A glutamate on a strand, just ahead of a short loop, marks this site on a bacterial OB-fold domain-containing protein. The binder is a nanobody (VHH). All structures and outcomes described here are model predictions, and none has been tested at the bench.

Target sequence: MKSFVLCLLLPLLHYQQPAYTIGEVMRKARQLHSDSTTVQITGYIIKKVGETDYMFEDKTAEIRVDIDPKFMPQRPVSDKEAVVIKALVQYEVNKPITLKVNQPVVNQ

Starting nanobody: QLQLVESGGGLVQAGGSLRLSCTASGSTHRMGWFRQGPGKEREFVAVISISTGRTYYVDSVKGRFTISRDNAKNTLYLQMNSLKSEDTAVYYCAALTAPGSIDRYWGKGTRVTVSS

Predicted structure:
């Protein structure tokens, strides 16, 4: 009767991971990087700073994100519209923390 | 090392107003206010992004508090109107100096007391 309950709960927990703020990501960056955790963050793409590099902000901080064009929506993204990104955390000692988007960016 | 100096705290009656100031000794890209009430943890109040001017507030102060910045003076302001006793706290200025940096800088705080 109860032999499969624990196994079924583990996948459900992964499907329901809470959103992170940039500040939370930065505080946990070493662990998130080491674990290869994909973080979900709601915020604003405010400036393009390279071919695939953008500045992204939420209420807690601002961070540089690498977004391959294949993950960008076809409609241009306004800096006045929130988006949801899903990204890997790039951590290196004595360097700014950055993100690498690994799933399609979603407009809100 | 960045230094942040707050001023403008004091004693005020409920319904009154105060304006807090915070002067930064160097460049910042994001500045904000946190507060710590008696027996409570430090909590977020408001923040302004220097690059975009975008502001964020905790719900309990929306419509009453306004964050702003004078770029020429490198000074952050918090205009606090319609003050309530629950706004009594030490108010701390906080800053980030670069995107993706974990170094958050803090002032020493300025005390605000709201009497009923």
């Amino acid at each position: 009767m109860k032999s499969f309950v624990l196994c079924l709960l583990l996948p459900l927990l992964h499907y329901q991971q809470p959103a992170y703020t940039i500040g939370e990501v930065m505080r946990k960056a070493r662990q998130l990087h080491s674990d290869s955790t994909t973080v979900q963050i709601t915020g604003y793409i405010i400036k393009k700073v390279g071919e695939t590099d953008y500045m992204f902000e939420d209420k807690t901080a601002e961070i540089r994100v690498d977004i391959d064009p294949k993950f960008m929506p076809q409609r241009p993204v306004s800096d006045k519209e929130a988006v949801v990104i899903k990204a890997l955390v790039q951590y290196e000692v004595n360097k700014p923390i950055t993100l690498k988007v690994n799933q399609p960016v979603v407009n809100q | 090392q960045l230094q942040l100096v707050e001023s403008g705290g004091g004693l005020v009656q409920a319904g009154g107003s105060l304006r807090l100031s915070c002067t930064a000794s160097g460049s910042t890209h994001r500045m904000g206010w946190f507060r710590q009430g008696p027996g409570k943890e430090r909590e977020f109040v408001a923040v302004i992004s220097i690059s975009t001017g975008r502001t964020y507030y905790v719900d309990s102060v929306k419509g009453r508090f306004t964050i702003s910045r004078d770029n020429a003076k490198n000074t952050l302001y918090l205009q606090m109107n319609s003050l309530k006793s629950e706004d009594t706290a030490v108010y701390y200025c906080a800053a980030l100096t670069a995107p993706g940096s974990i170094d958050r800088y803090w002032g020493k705080g300025t005390r605000v007391t709201v009497s009923s």

Numbering is sequential along each chain and follows no antibody scheme. In the starting design, that glutamate, target Glu57, forms salt bridges with binder Arg30 and Arg54 and hydrogen bonds with binder Ser49 and Tyr56. Binder Gly100 pairs backbone to backbone with target Glu62 and Ile97. Each mutant is made from, and compared with, the current lead, initially this design.

With p.Arg30Ser and p.Arg54Lys in place, the nanobody is predicted to bind far worse. In the lead, Arg30 also hydrogen-bonds to the backbone of target Asp58, Lys59 and Ala61. Serine is short and uncharged, so it probably cannot replace that network. The mutant cannot be placed reliably, and the effects of its edits cannot be separated.

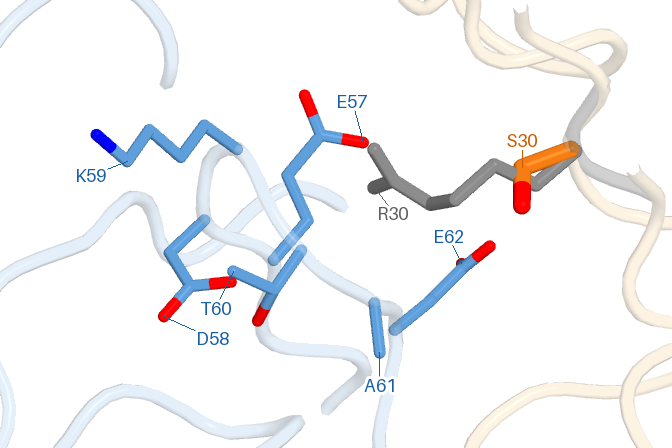
Binder p.Arg30Ser, overlaid on the earlier pose near target Glu57 to Glu62, with the old side chain gray, the new one orange and target residues blue. The close-ups each come from a single predicted structure, whose polar contacts are dashed; a bond that most other predictions lack is treated as absent in the text.

For the p.Arg54Met and p.Ile102Met mutant, predicted affinity falls. Besides pairing with Glu57, binder Arg54 rests against target Tyr44 and bonds to the backbone of target Asp79, while binder Ile102 meets target Met26. Methionine could preserve the nonpolar contacts but not the polar ones, a plausible cost, although the new pose is uncertain.

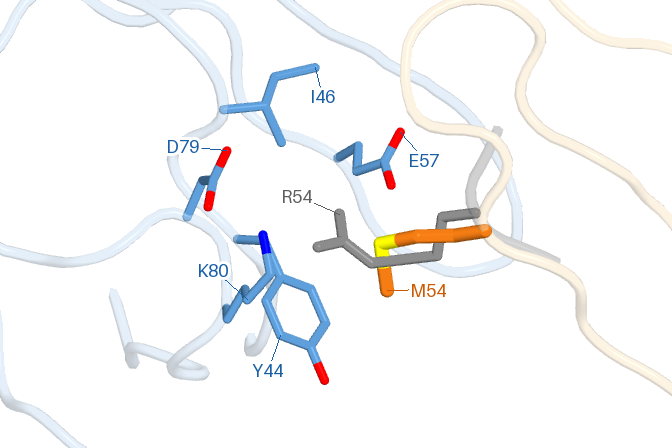
Binder p.Arg54Met with target Tyr44, Ile46, Glu57 and Asp79.

The pair p.Thr52Leu and p.Tyr56Asn gives what is expected to be a much weaker binder, with no dependable pose. In the lead, Thr52 lies against target Ile46, and Tyr56 covers target Asp58 and Lys59 while bonding to Glu57. Asparagine probably lacks the reach and surface to do both, and the larger leucine may add strain.

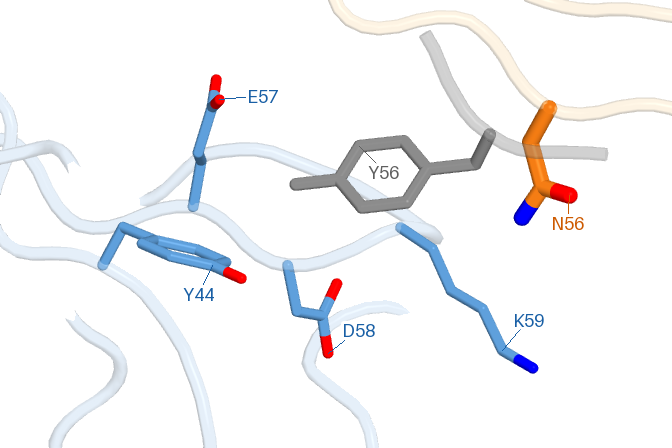
Binder p.Tyr56Asn with target Tyr44, Glu57, Asp58 and Lys59.

Together, p.His29Asn and p.Ser101Asn appear highly beneficial to predicted binding. Where binder His29 merely leans on target Glu62, Asn29 hydrogen-bonds to it, and binder Ser51 now does too. Binder position 101 only grazes target Met26 before and after. The contacts suggest that a compact amide donor suits the carboxylate, though neither edit is tested alone. Both carry forward in the current lead.

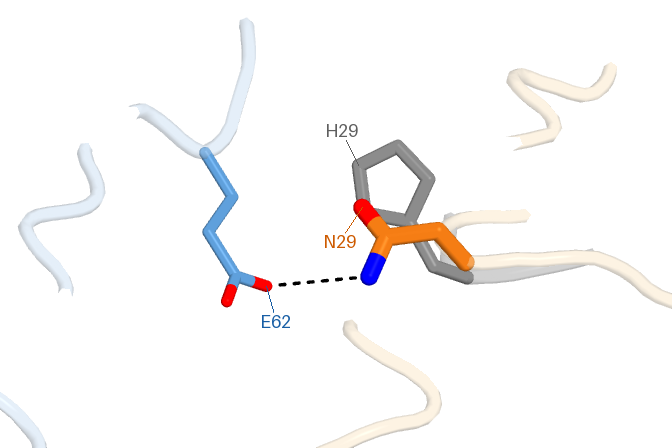
Binder p.His29Asn beside target Glu62.

With p.Arg54Lys and p.Tyr56Ser, modelled binding is far worse and the pose is unresolved. The lead's Tyr56 lies against target Tyr44, Asp58 and Lys59. Serine keeps a hydroxyl but loses the ring that supplies this surface and carries the hydroxyl out to Glu57. The lysine may further loosen the hold on that glutamate.

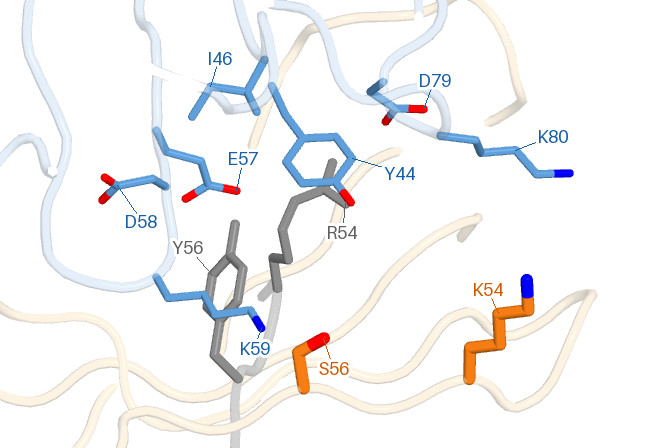
Binder p.Tyr56Ser and p.Arg54Lys with target Tyr44, Glu57, Lys59 and Asp79.

For p.Tyr56Lys with p.Asn101Lys, computed affinity drops sharply. Binder Lys56 keeps none of the tyrosine's contacts in any stable form, and Lys101 only brushes target Met26 and Pro96. Even near the acidic Glu57 and Asp58, a flexible positive side chain seems a poor substitute for the ring.

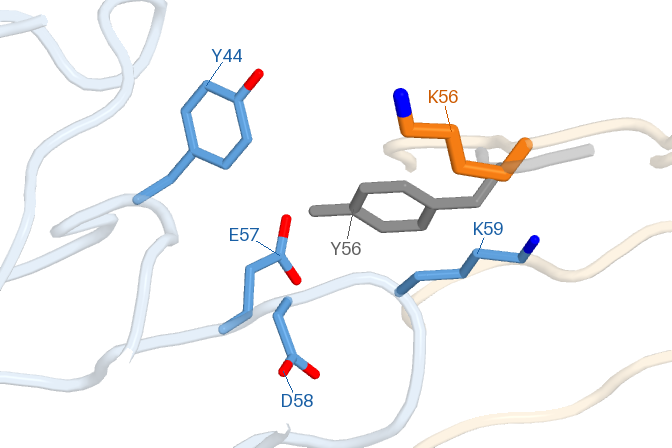
Binder p.Tyr56Lys with target Tyr44 and Glu57 to Lys59.

The combination of p.Arg30Lys and p.Arg54Lys is predicted to be roughly neutral. Binder Lys30 keeps the salt bridge to target Glu57 and the bond to the Asp58 backbone, whereas Lys54 retains only its contact with target Tyr44. Binder Tyr56 loses its hydrogen bond to Glu57, and Asn29 gains packing against target Glu62. Since Lys54 is tolerated here, its earlier partners, Ser30 and Ser56, are the likelier causes of those losses. The current lead stays.

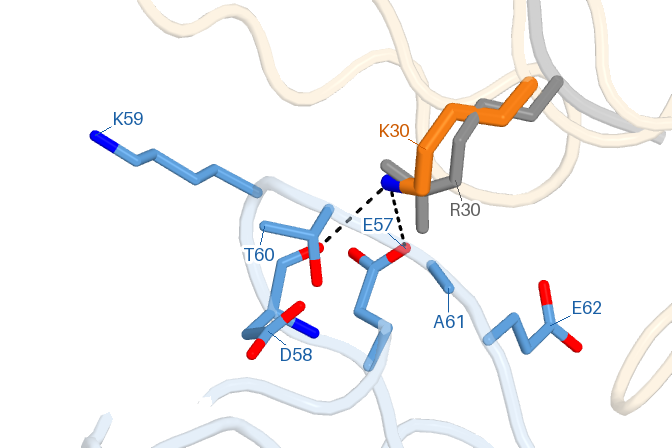
Binder p.Arg30Lys with target Glu57 to Glu62.

Introducing p.Pro99Lys and p.Ile102Val appears highly detrimental to modelled binding. Binder Pro99 sits against target Met55 and Glu62, but Lys99 finds no lasting partner, and neighbouring Gly100 loses its backbone bonds to target Glu62 and Ile97. Binder Val102 still meets target Met26, which suggests that the greater loss is the proline and the shape it imposes on the loop.

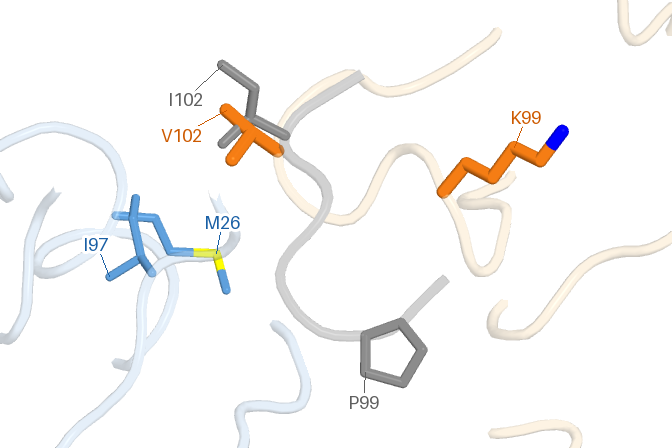
Binder p.Pro99Lys and p.Ile102Val near target Met26 and Ile97, with the old binder overlaid on the new pose.

With p.Ser49Tyr and p.Arg54Asp, the nanobody is expected to bind far worse, and it adopts no trustworthy pose. Both original residues engage target Glu57. Aspartate would turn a salt bridge into a meeting of like charges, and tyrosine may be too bulky for the serine's space.

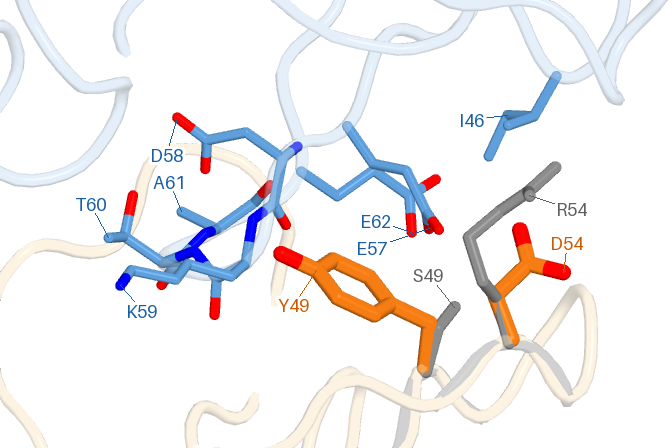
Binder p.Ser49Tyr and p.Arg54Asp, overlaid on the earlier pose near target Ile46 and Glu57 to Glu62.

For the p.Leu96Asp and p.Ile102Leu mutant, predicted affinity rises. Binder Ile102 meets only target Met26, while Leu102 also reaches target Arg27 and Ile97, perhaps because it branches farther from the backbone. Binder Asp96 gives up the old contact with target Ala61. Binder Arg30 loses its Thr60 contact and Ala61 backbone bond, and Ser49 its bond to target Glu57. The broader packing plausibly outweighs these losses, although the edits are not isolated. Both join the current lead.

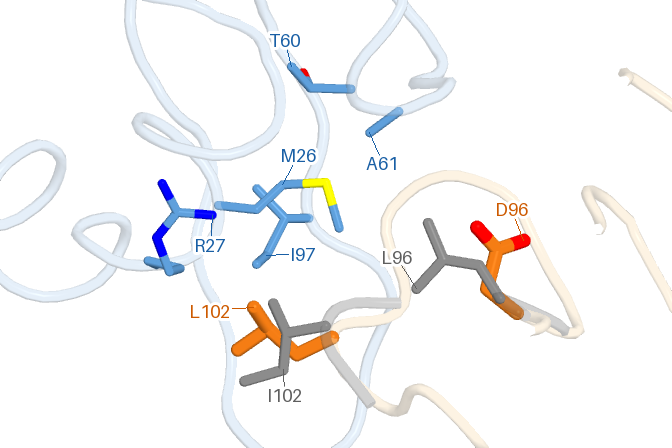
Binder p.Ile102Leu and p.Leu96Asp with target Met26, Arg27, Ala61 and Ile97.

Pairing p.Ser51Thr with p.Arg104Thr yields a far poorer predicted binder. In this lead, Ser51 has no persistent target contact, and Thr51 only skims target Glu62. Binder position 104 loses a glancing contact with target Thr60. These small changes do not explain so large a fall.

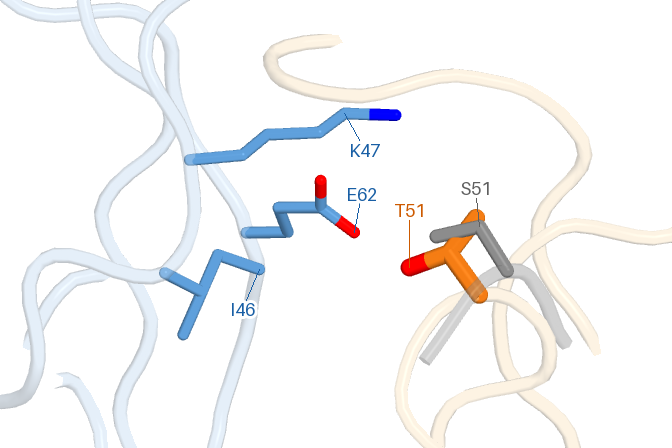
Binder p.Ser51Thr with target Ile46, Lys47 and Glu62.

The edits p.Val47Trp and p.Gly100Phe appear very damaging to computed binding and leave the pose undetermined. In the lead, Val47 lightly touches target Lys59, and Gly100 lies close against the target backbone. A large ring at either position may obstruct that approach.

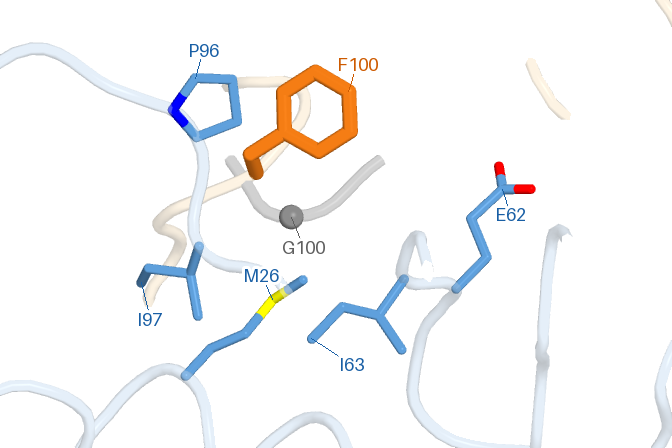
Binder p.Gly100Phe with target Met26, Glu62, Ile63 and Ile97.

With p.Gly100Phe and p.Asn101Ser, predicted binding is far worse. Binder Phe100 gains packing against target Met55, Glu62, Ile63 and Arg64 and keeps a backbone bond to Glu62, but not to Ile97. Around it, binder Pro99 leaves target Glu62, Ser101 slips off target Met26, and Leu102 loses target Arg27 and Ile97. The ring seems to gain its contacts by displacing the rest of the loop.

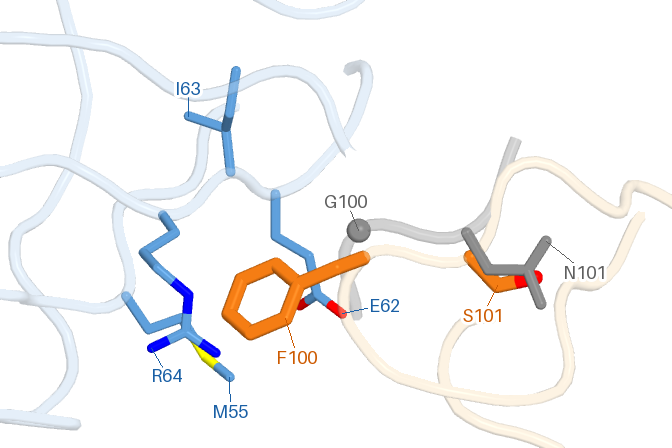
Binder p.Gly100Phe and p.Asn101Ser near target Met55 and Glu62 to Arg64, with the old binder overlaid on the new pose.

For p.Ser51Arg with p.Arg104Leu, modelled affinity falls steeply. Binder Arg51 gains a salt bridge to target Glu62 but comes close to the positive target Lys47. Binder Arg30 regains its Ala61 backbone bond, while Leu104 loses the faint contact with target Thr60. Repulsion may offset the new bridge, or Arg104 may matter more than its contacts suggest.

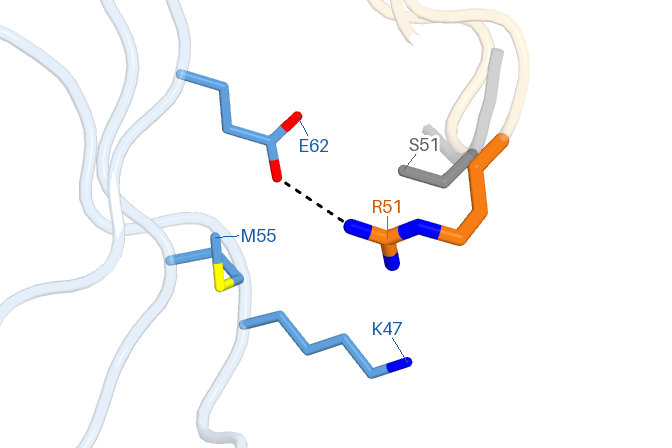
Binder p.Ser51Arg with target Lys47, Met55 and Glu62.

The p.Tyr56Thr and p.Gly100Ala mutant is expected to be a much weaker binder, and it cannot be positioned with confidence. Threonine probably cannot span target Tyr44 and Glu57 to Lys59 as tyrosine does. Even alanine's methyl group might disturb the backbone pairing, but that remains unproven alongside the loss of the tyrosine.

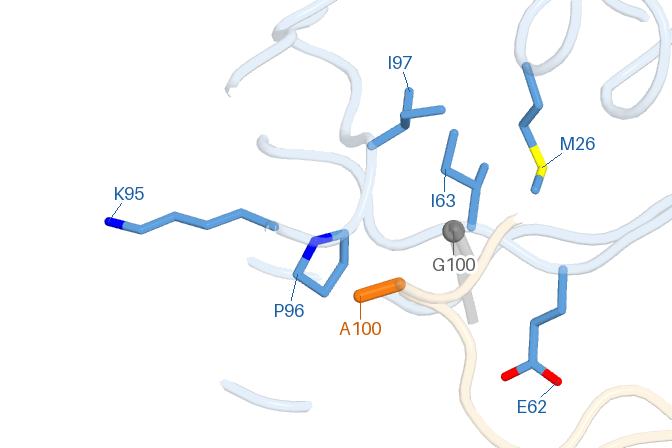
Binder p.Gly100Ala, overlaid on the earlier pose near target Met26, Glu62, Ile63 and Ile97.

Combining p.Val47Tyr and p.Arg104Val appears strongly detrimental to predicted binding. Binder Tyr47 firms up the contact with target Lys59 and bonds to the Asp58 backbone, while Val104 has no stable partner. Binder Arg30 and Ser49 pick up target Glu62, and Arg30 recovers its Ala61 backbone bond. However, Arg30 loses its Glu57 salt bridge, and binder Leu102 loses target Arg27, which may cost more than the additions return. Removing Arg104 could also contribute.

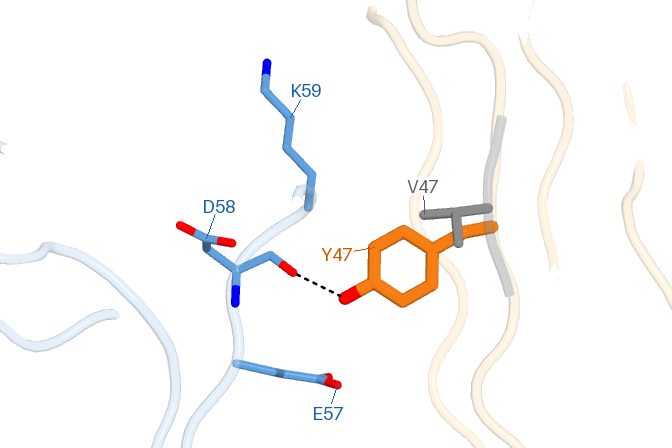
Binder p.Val47Tyr with target Glu57, Asp58 and Lys59.

The best design overall carries p.His29Asn, p.Leu96Asp, p.Ser101Asn and p.Ile102Leu. It is predicted to bind far better than the start, with a confidently modelled interface.

Final nanobody: QLQLVESGGGLVQAGGSLRLSCTASGSTNRMGWFRQGPGKEREFVAVISISTGRTYYVDSVKGRFTISRDNAKNTLYLQMNSLKSEDTAVYYCAADTAPGNLDRYWGKGTRVTVSS

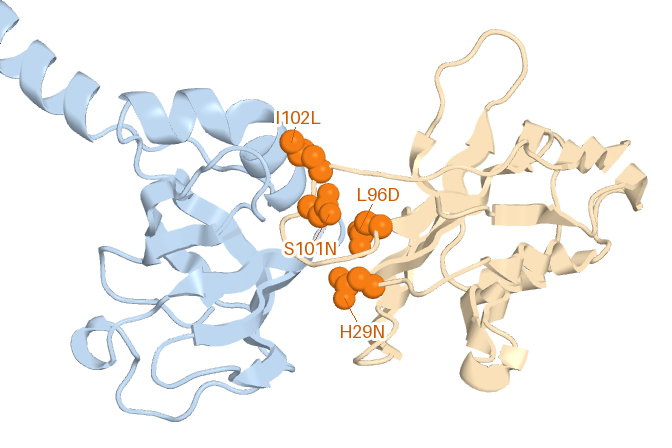
The final complex, with the target pale blue, the binder pale orange and the side chains that differ from the start as orange spheres.

The predictions favor a binder that surrounds target Glu57 with positive charge and hydrogen-bond donors. That means arginine at binder positions 30 and 54, with lysines tolerated as a pair, and tyrosine at 56 to cover target Tyr44, Asp58 and Lys59. Near target Glu62, they favor a small neutral donor such as binder Asn29, with Pro99 and Gly100 preserving the backbone pairing. Binder Leu102 suits the patch formed by target Met26, Arg27 and Ile97.

They disfavor removing or reversing the charge at binder 30 or 54, replacing Tyr56 or Pro99, and adding bulk at 47, 49, 51 or 100. Every mutant lacking binder Arg104 also fares badly, for no clear structural reason. Because the edits come in pairs, each positional preference is an inference, but new contacts that disrupt the Glu57 salt bridge from position 30 or the backbone pairing are predicted to be a poor trade.